Target: DUF1798 family protein from Bacillaceae, possibly a single domain: MNSQLANLIDQIYEEVLAKGLERFDNGNAIDKKSREGFEQVKVQTKHPFSLIDKWEEETLAAIPELPIYPNQVQNTKENMELLLLHSYYHDVKRKRFMELYHSIDYVMNQMKGKP

Starting antibody Fv, numbered sequentially along each chain: VH: QVQLQQSGDDLVKPGASVKLSCKASGYTFTDYYMDWIKQRPGQGLEWIGRIDPSDGDTYYNEIFKGKATLTVDISSSTAYIQLSSLSSEDSAVYFCARARPLFGRLDYWGQGTSVTVSS VL: DIQMTQSPASLSASVGETVTITCRTSGDIDNDLAWYQQKQGKSPQLLVYNAKSLRDGVPSRFSGSGSVTQYTLKISSLQPEDFGNYYCQHYYELPLTFGGGTKVEIK

A model of the two together, with the target as the first chain:
Amino acid sequence: MNSQLANLIDQIYEEVLAKGLERFDNGNAIDKKSREGFEQVKVQTKHPFSLIDKWEEETLAAIPELPIYPNQVQNTKENMELLLLHSYYHDVKRKRFMELYHSIDYVMNQMKGKP
Amino acid sequence: QVQLQQSGDDLVKPGASVKLSCKASGYTFTDYYMDWIKQRPGQGLEWIGRIDPSDGDTYYNEIFKGKATLTVDISSSTAYIQLSSLSSEDSAVYFCARARPLFGRLDYWGQGTSVTVSS
Amino acid sequence: DIQMTQSPASLSASVGETVTITCRTSGDIDNDLAWYQQKQGKSPQLLVYNAKSLRDGVPSRFSGSGSVTQYTLKISSLQPEDFGNYYCQHYYELPLTFGGGTKVEIK
Repeated sequence: MNSQLANLIDQIYEEVLAKGLERFDNGNAIDKKSREGFEQVKVQTKHPFSLIDKWEEETLAAIPELPIYPNQVQNTKENMELLLLHSYYHDVKRKRFMELYHSIDYVMNQMKGKP
Repeated sequence: QVQLQQSGDDLVKPGASVKLSCKASGYTFTDYYMDWIKQRPGQGLEWIGRIDPSDGDTYYNEIFKGKATLTVDISSSTAYIQLSSLSSEDSAVYFCARARPLFGRLDYWGQGTSVTVSS
Repeated sequence: DIQMTQSPASLSASVGETVTITCRTSGDIDNDLAWYQQKQGKSPQLLVYNAKSLRDGVPSRFSGSGSVTQYTLKISSLQPEDFGNYYCQHYYELPLTFGGGTKVEIK
């Protein structure tokens, strides 16, 4: 796995997973019907969404050399986007939030060659 | 694989109500919103409203308030639209479509249900 | 509400030609724009999201561009399977609104 992709994975663990879990557990839920809330979430998710997009692009480009399939990339991207948004809206139970978390972590570890 | 399977076409009388269904499969039903879209014959697309299956919360296009009622049954992964006080203007194809939670794009669509209101 | 003005309403082109469809918005939508293709008697299909991102499986001859209030769908090297109706749609705020549509006919 090249160093750019390894760095993207590290940034995703920080900006999506760690901050997302902290926000889910300890932050205030955003009102999903509020126009002000929508704008806040849109602004705050711009950077993490761009990291997810870069991760997808670089992962697909490196896919012949990785122990994962294109459908795992697509599913993991969707799970990261869902986890990020649920972290703001708190619109799932913690069990479901952690299922998304562990699914993402599993694929990232596969990419790193970890069991 | 994501699929949205809609109920069969309906022929209804003016003034009646109809309830259409959209059964979701291939994904976690409560993770995404479900939107409903109207298309009259030979016409464009009109957004009716949105329901969040996780809590049943809804948002309606103002022109459909009082006309459309959106509900879900989580146990069957099914979304519903009820159309009331039907008139000829309600004759259309009605689509369900999956939406991403941040007011997002409609990435999967049902096949549509044709409702015909005849006197 | 954000209004979507789509043009042209219809166009005819030969296989192999390039066509362009434009969508104008009544306010800045920050690239929260999708393009859909609807073939006769079928449901719409998402082609492009976030103004320029191709959905997986969509041929690279489709491309989206634009910003702020003007957005464009380009179809390069038209194929027979590309004829049908095309709609833009914003998801910047509720309610969601669609453009009026563009019918693309193959000569």

All structures here are models, and every effect on binding is a computed estimate that no experiment has tested.

## Round 1

What do heavy-chain R100→Q + light-chain D32→K do to the starting design?

Prediction: They greatly impair binding. Heavy-chain R100 in CDR-H3 forms a salt bridge with target E81, and light-chain D32 in CDR-L1 forms one with target K42. The variant cannot be placed reliably, but removing one charge and reversing the other plausibly undermines both pairings.

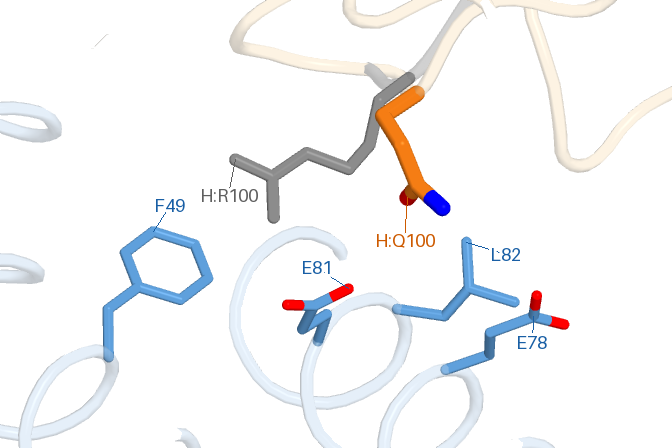
Heavy-chain R100→Q near target F49, E78, E81 and L82, with the old side chain gray, the new one orange and target residues blue. Only one of the repeated predictions is pictured each time, with dashes for its possible hydrogen bonds; the text counts only contacts that most of the models share.

## Round 2

How does the starting design respond to heavy-chain D31→Y + R98→K + light-chain D30→G?

Prediction: The calculation strongly disfavors this set. Heavy-chain D31 in CDR-H1 pairs with target R96 and hydrogen-bonds to H86, while heavy-chain R98 only grazes target E78. Light-chain D30 pairs with target K42 and K46. Losing both acids may be responsible, though the new binding geometry is too uncertain to tell.

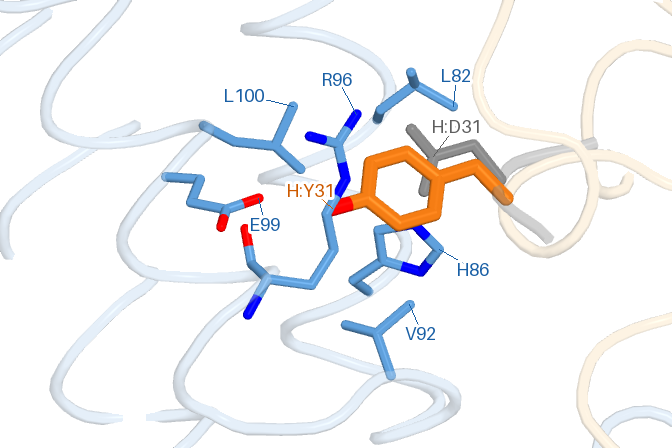
Heavy-chain D31→Y, overlaid on the earlier pose, near target L82, H86, V92 and R96.

## Round 3

What follows from heavy-chain D31→Q + Y32→I + R100→L?

Prediction: Computed affinity is lower than the starting design's. Heavy-chain Q31 hydrogen-bonds to target H86 and R96 but cannot make a salt bridge. Heavy-chain I32 loses the tyrosine's hydrogen bond to target E78, and heavy-chain L100 only brushes target E81 and L82. Heavy-chain R105 takes over the E81 pairing, apparently without making up the losses.

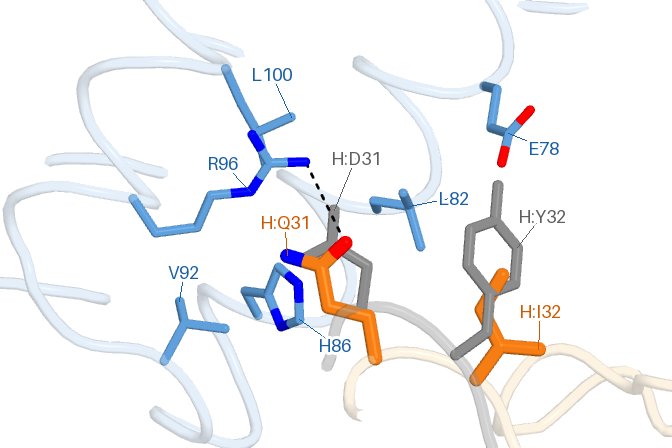
Heavy-chain D31→Q + Y32→I near target E78, L82, H86 and R96.

## Round 4

How do two tyrosines fare, heavy-chain R98→Y + light-chain D30→Y?

Prediction: The variant is inferior to the starting design by the score. Heavy-chain Y98 finds no lasting contact. Light-chain Y30 gives up the salt bridges to target K42 and K46, a likely cost, even though light-chain Y92 gains a hydrogen bond to target R35.

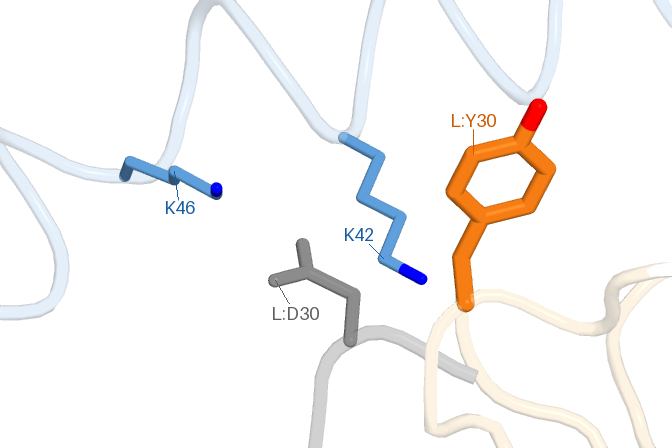
Light-chain D30→Y beside target K42 and K46.

## Round 5

What happens with heavy-chain F103→Y + light-chain E93→Q, in CDR-H3 and CDR-L3?

Prediction: The pair improves binding and is carried forward as the best design so far. The ring at heavy-chain 103 moves from target F38 to F49, perhaps a better aromatic fit. Light-chain Q93 rests against target R35 without the former salt bridge. Neither replacement is tested alone, so the credit cannot be assigned.

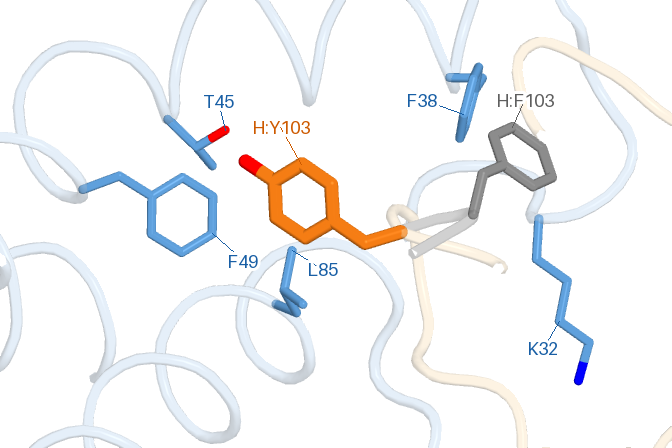
Heavy-chain F103→Y among target F38, T45, F49 and L85.

## Round 6

What do light-chain S53→R + Y92→D bring to the round 5 design?

Prediction: Modeled affinity is much lower. Light-chain R53 in CDR-L2 reaches target D53, which the serine does not, but also approaches the positive target K77. Light-chain D92 turns a glancing contact with target K42 into a salt bridge. Meanwhile, heavy-chain S54 and D55 lose their bonds to the target's D91 backbone and K32. These losses and the repulsion may outweigh the new pairings.

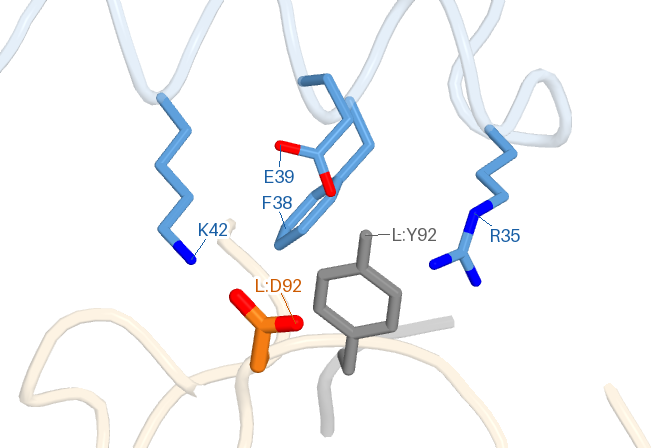
Light-chain Y92→D near target R35, F38, E39 and K42.

## Round 7

How do heavy-chain R100→L + L102→V + light-chain Q93→D affect the round 5 design?

Prediction: The calculation strongly favors them, and all three join the best design so far. Heavy-chain L100 trades its salt bridge with target E81 for packing against F49, E81 and L85. The smaller heavy-chain V102 keeps its contacts with target F38, V41, K42 and L85, adding Y89 and a backbone hydrogen bond to K42. Light-chain D93 restores the salt bridge to target R35.

Heavy-chain Y103 now also bonds to the target's K42 backbone, suggesting that CDR-H3 sits more snugly. Leucine 100 makes little contact in round 3, so its fit seems to depend on its neighbors.

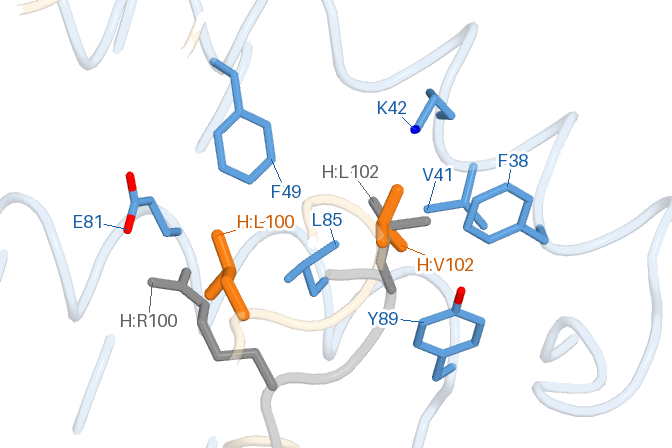
Heavy-chain R100→L + L102→V among target F38, V41, K42, F49, E81, L85 and Y89.

## Round 8

What is the effect of heavy-chain Y103→R + light-chain Y92→D?

Prediction: This pair is inferior by the score to the round 7 design. Heavy-chain R103 still touches target F49 and gains salt bridges to D53 and E81, while light-chain D92 gains one to target K42. However, heavy-chain Y103's packing and hydrogen bonds along target K42, T45 and K46 disappear, and these probably matter more.

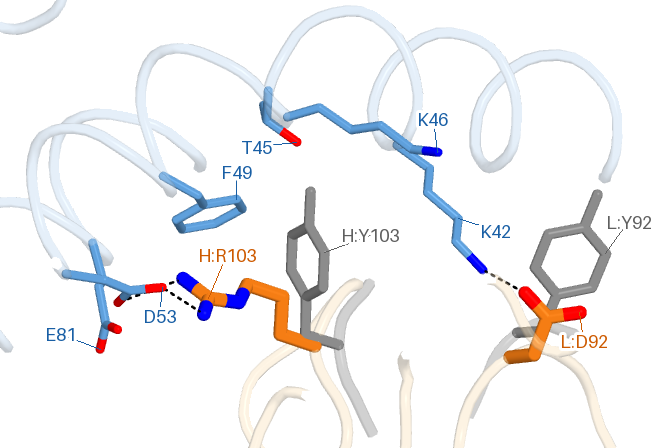
Heavy-chain Y103→R + light-chain Y92→D near target K42, T45, K46, F49, D53 and E81.

## Round 9

How do heavy-chain D31→Y + D57→E compare with the best design so far?

Prediction: They severely impair binding. Heavy-chain Y31 lies against target L82, H86, V92 and R96, but loses the H86 hydrogen bond and R96 salt bridge. Heavy-chain E57 in CDR-H2 adds a salt bridge to target K33. Farther away, heavy-chain Y103 loses part of its hold on target K42, T45 and K46, hinting at an unhelpful shift of the antibody.

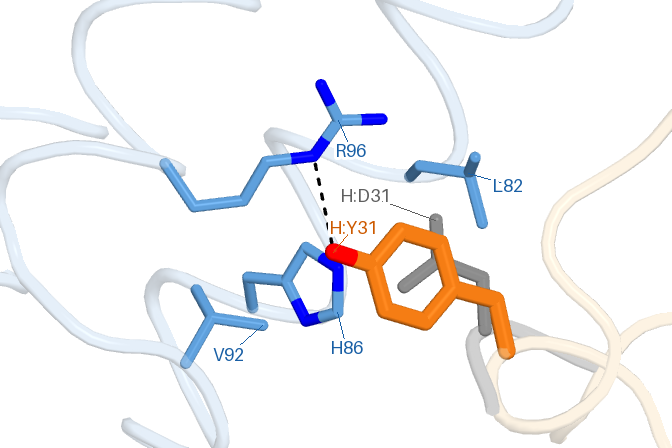
Heavy-chain D31→Y against target L82, H86, V92 and R96.

## Round 10

What comes of heavy-chain D57→P + L100→P + Y108→I?

Prediction: Expected affinity falls far below that of the best design so far, and no dependable complex emerges. Beforehand, heavy-chain D57 touches target K33, heavy-chain L100 nestles against target F49, E81 and L85, and heavy-chain Y108 skims target E78. Proline restricts the backbone and could distort either loop.

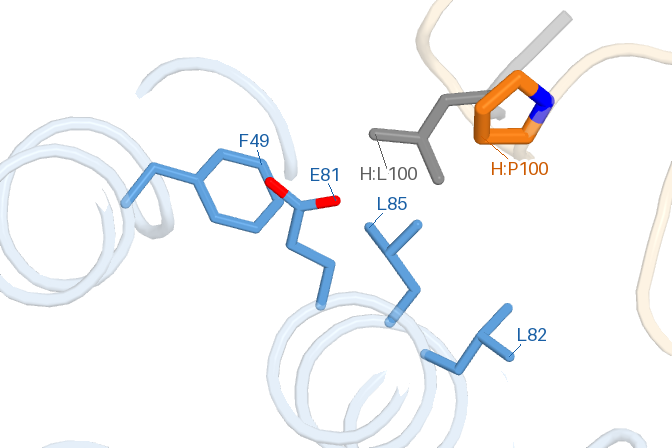
Heavy-chain L100→P near target F49, E81, L82 and L85.

## Round 11

How does the calculation treat heavy-chain Y103→I + R105→E + light-chain D32→V?

Prediction: They are heavily disfavored against the best design so far. Heavy-chain I103 keeps only the contact with target F49. Heavy-chain E105 loses the arginine's salt bridge to target E81, and light-chain V32 cannot pair with target K42 or K46. Any of these lost polar contacts could contribute.

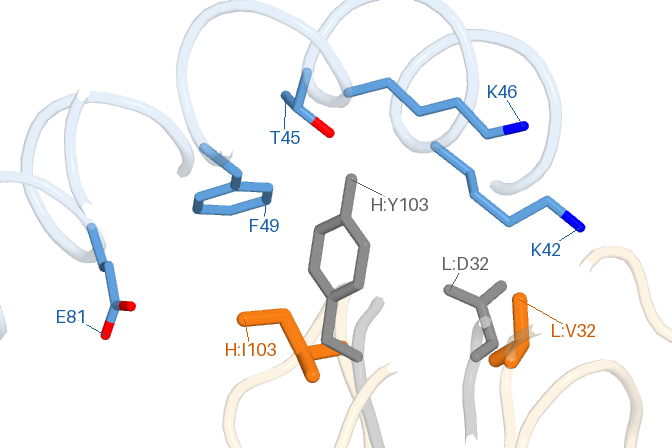
Heavy-chain Y103→I + light-chain D32→V near target K42, T45, K46, F49 and E81.

## Round 12

What if heavy-chain Y103→R + light-chain L96→T are combined?

Prediction: Computed affinity is lower than for the best design so far. Light-chain 96 stays clear of the target with either side chain. Heavy-chain R103 touches target F49 and pairs with D53, but abandons K42, T45 and K46. As in round 8, heavy-chain V102 loses its backbone bond to target K42, suggesting that the tyrosine also steadies its neighbor.

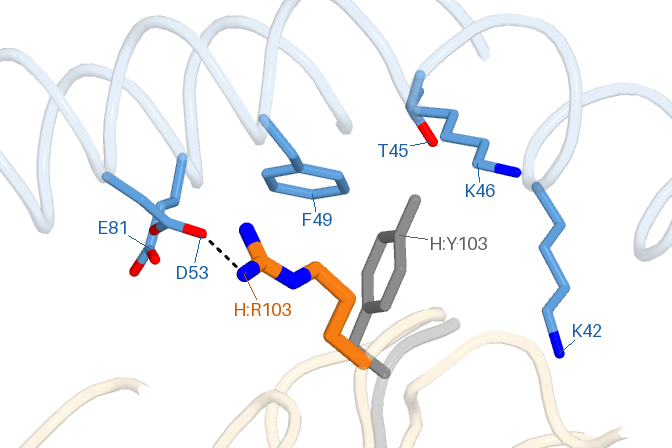
Heavy-chain Y103→R near target K42, T45, K46, F49 and D53.

## Round 13

What do heavy-chain Y33→Q + P101→M change?

Prediction: The variant is far inferior by the score to the best design so far. Heavy-chain Q33 loses only a faint contact with target K32. Heavy-chain M101 meets target K32 instead of L85, and heavy-chain Y103 loses its bonds to the target backbone. The rigid proline may be holding CDR-H3 in shape.

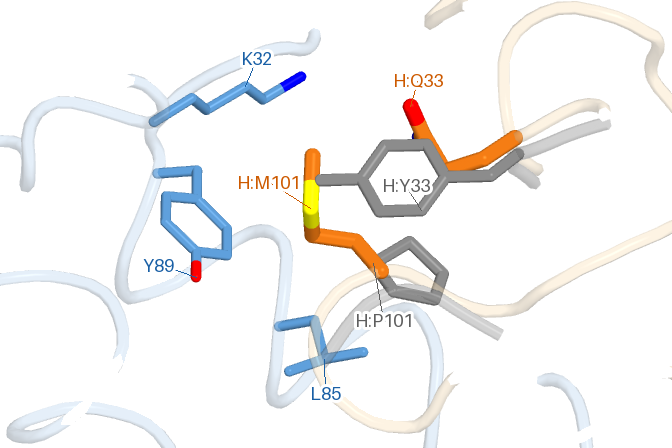
Heavy-chain Y33→Q + P101→M near target K32, L85 and Y89.

## Round 14

Where do heavy-chain Y33→M + Y108→H leave the design?

Prediction: Modeled binding is essentially unchanged, and the round 7 design stays. The heavy-chain tyrosines only skim target K32 and E78, and their replacements make no stable contact. Both positions appear peripheral, although heavy-chain Y103 does lose its bond to the target's K46 backbone.

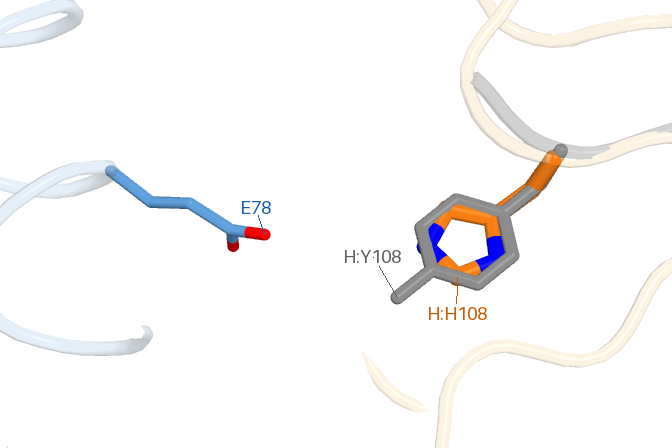
Heavy-chain Y108→H near target E78.

## What the predictions favor

The best design overall comes from round 7, with predicted affinity far above the starting design's and a confidently modeled interface. Its net changes are heavy-chain R100→L + L102→V + F103→Y + light-chain E93→D.

Final sequence: VH: QVQLQQSGDDLVKPGASVKLSCKASGYTFTDYYMDWIKQRPGQGLEWIGRIDPSDGDTYYNEIFKGKATLTVDISSSTAYIQLSSLSSEDSAVYFCARALPVYGRLDYWGQGTSVTVSS VL: DIQMTQSPASLSASVGETVTITCRTSGDIDNDLAWYQQKQGKSPQLLVYNAKSLRDGVPSRFSGSGSVTQYTLKISSLQPEDFGNYYCQHYYDLPLTFGGGTKVEIK

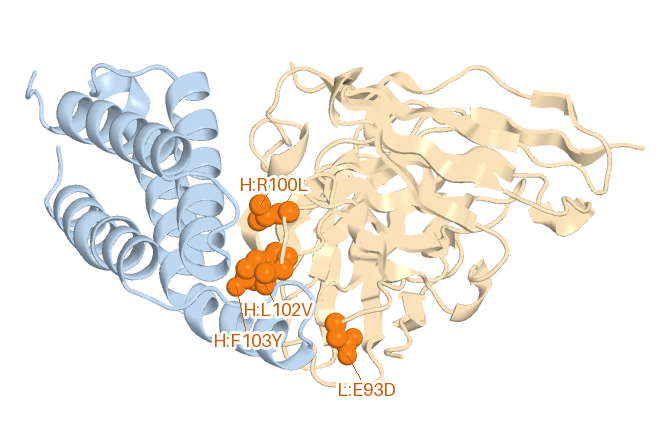
The final complex, with the target pale blue, the antibody pale orange and the changed side chains as orange spheres.

The predictions favor a compact, nonpolar CDR-H3: heavy-chain L100, P101 and V102 cover the target's helical patch of F38, V41, F49, L85 and Y89. Heavy-chain 103 suits tyrosine, which can both pack and hydrogen-bond along target K42, T45 and K46.

Around this core, they favor complementary charges. Acids at light-chain 30 and 32 face the target's K42/K46 pair, light-chain D93 meets target R35, and heavy-chain D31 meets target H86 and R96. Heavy-chain R98 and R105 pair with target E78 and E81.

The calculations argue against sets that remove the acids at heavy-chain 31 or light-chain 30 and 32, move prolines into or out of CDR-H3, or replace heavy-chain Y103. Extra salt bridges do not appear to repay the loss of established contacts. Because replacements always come in groups, these preferences remain inferences.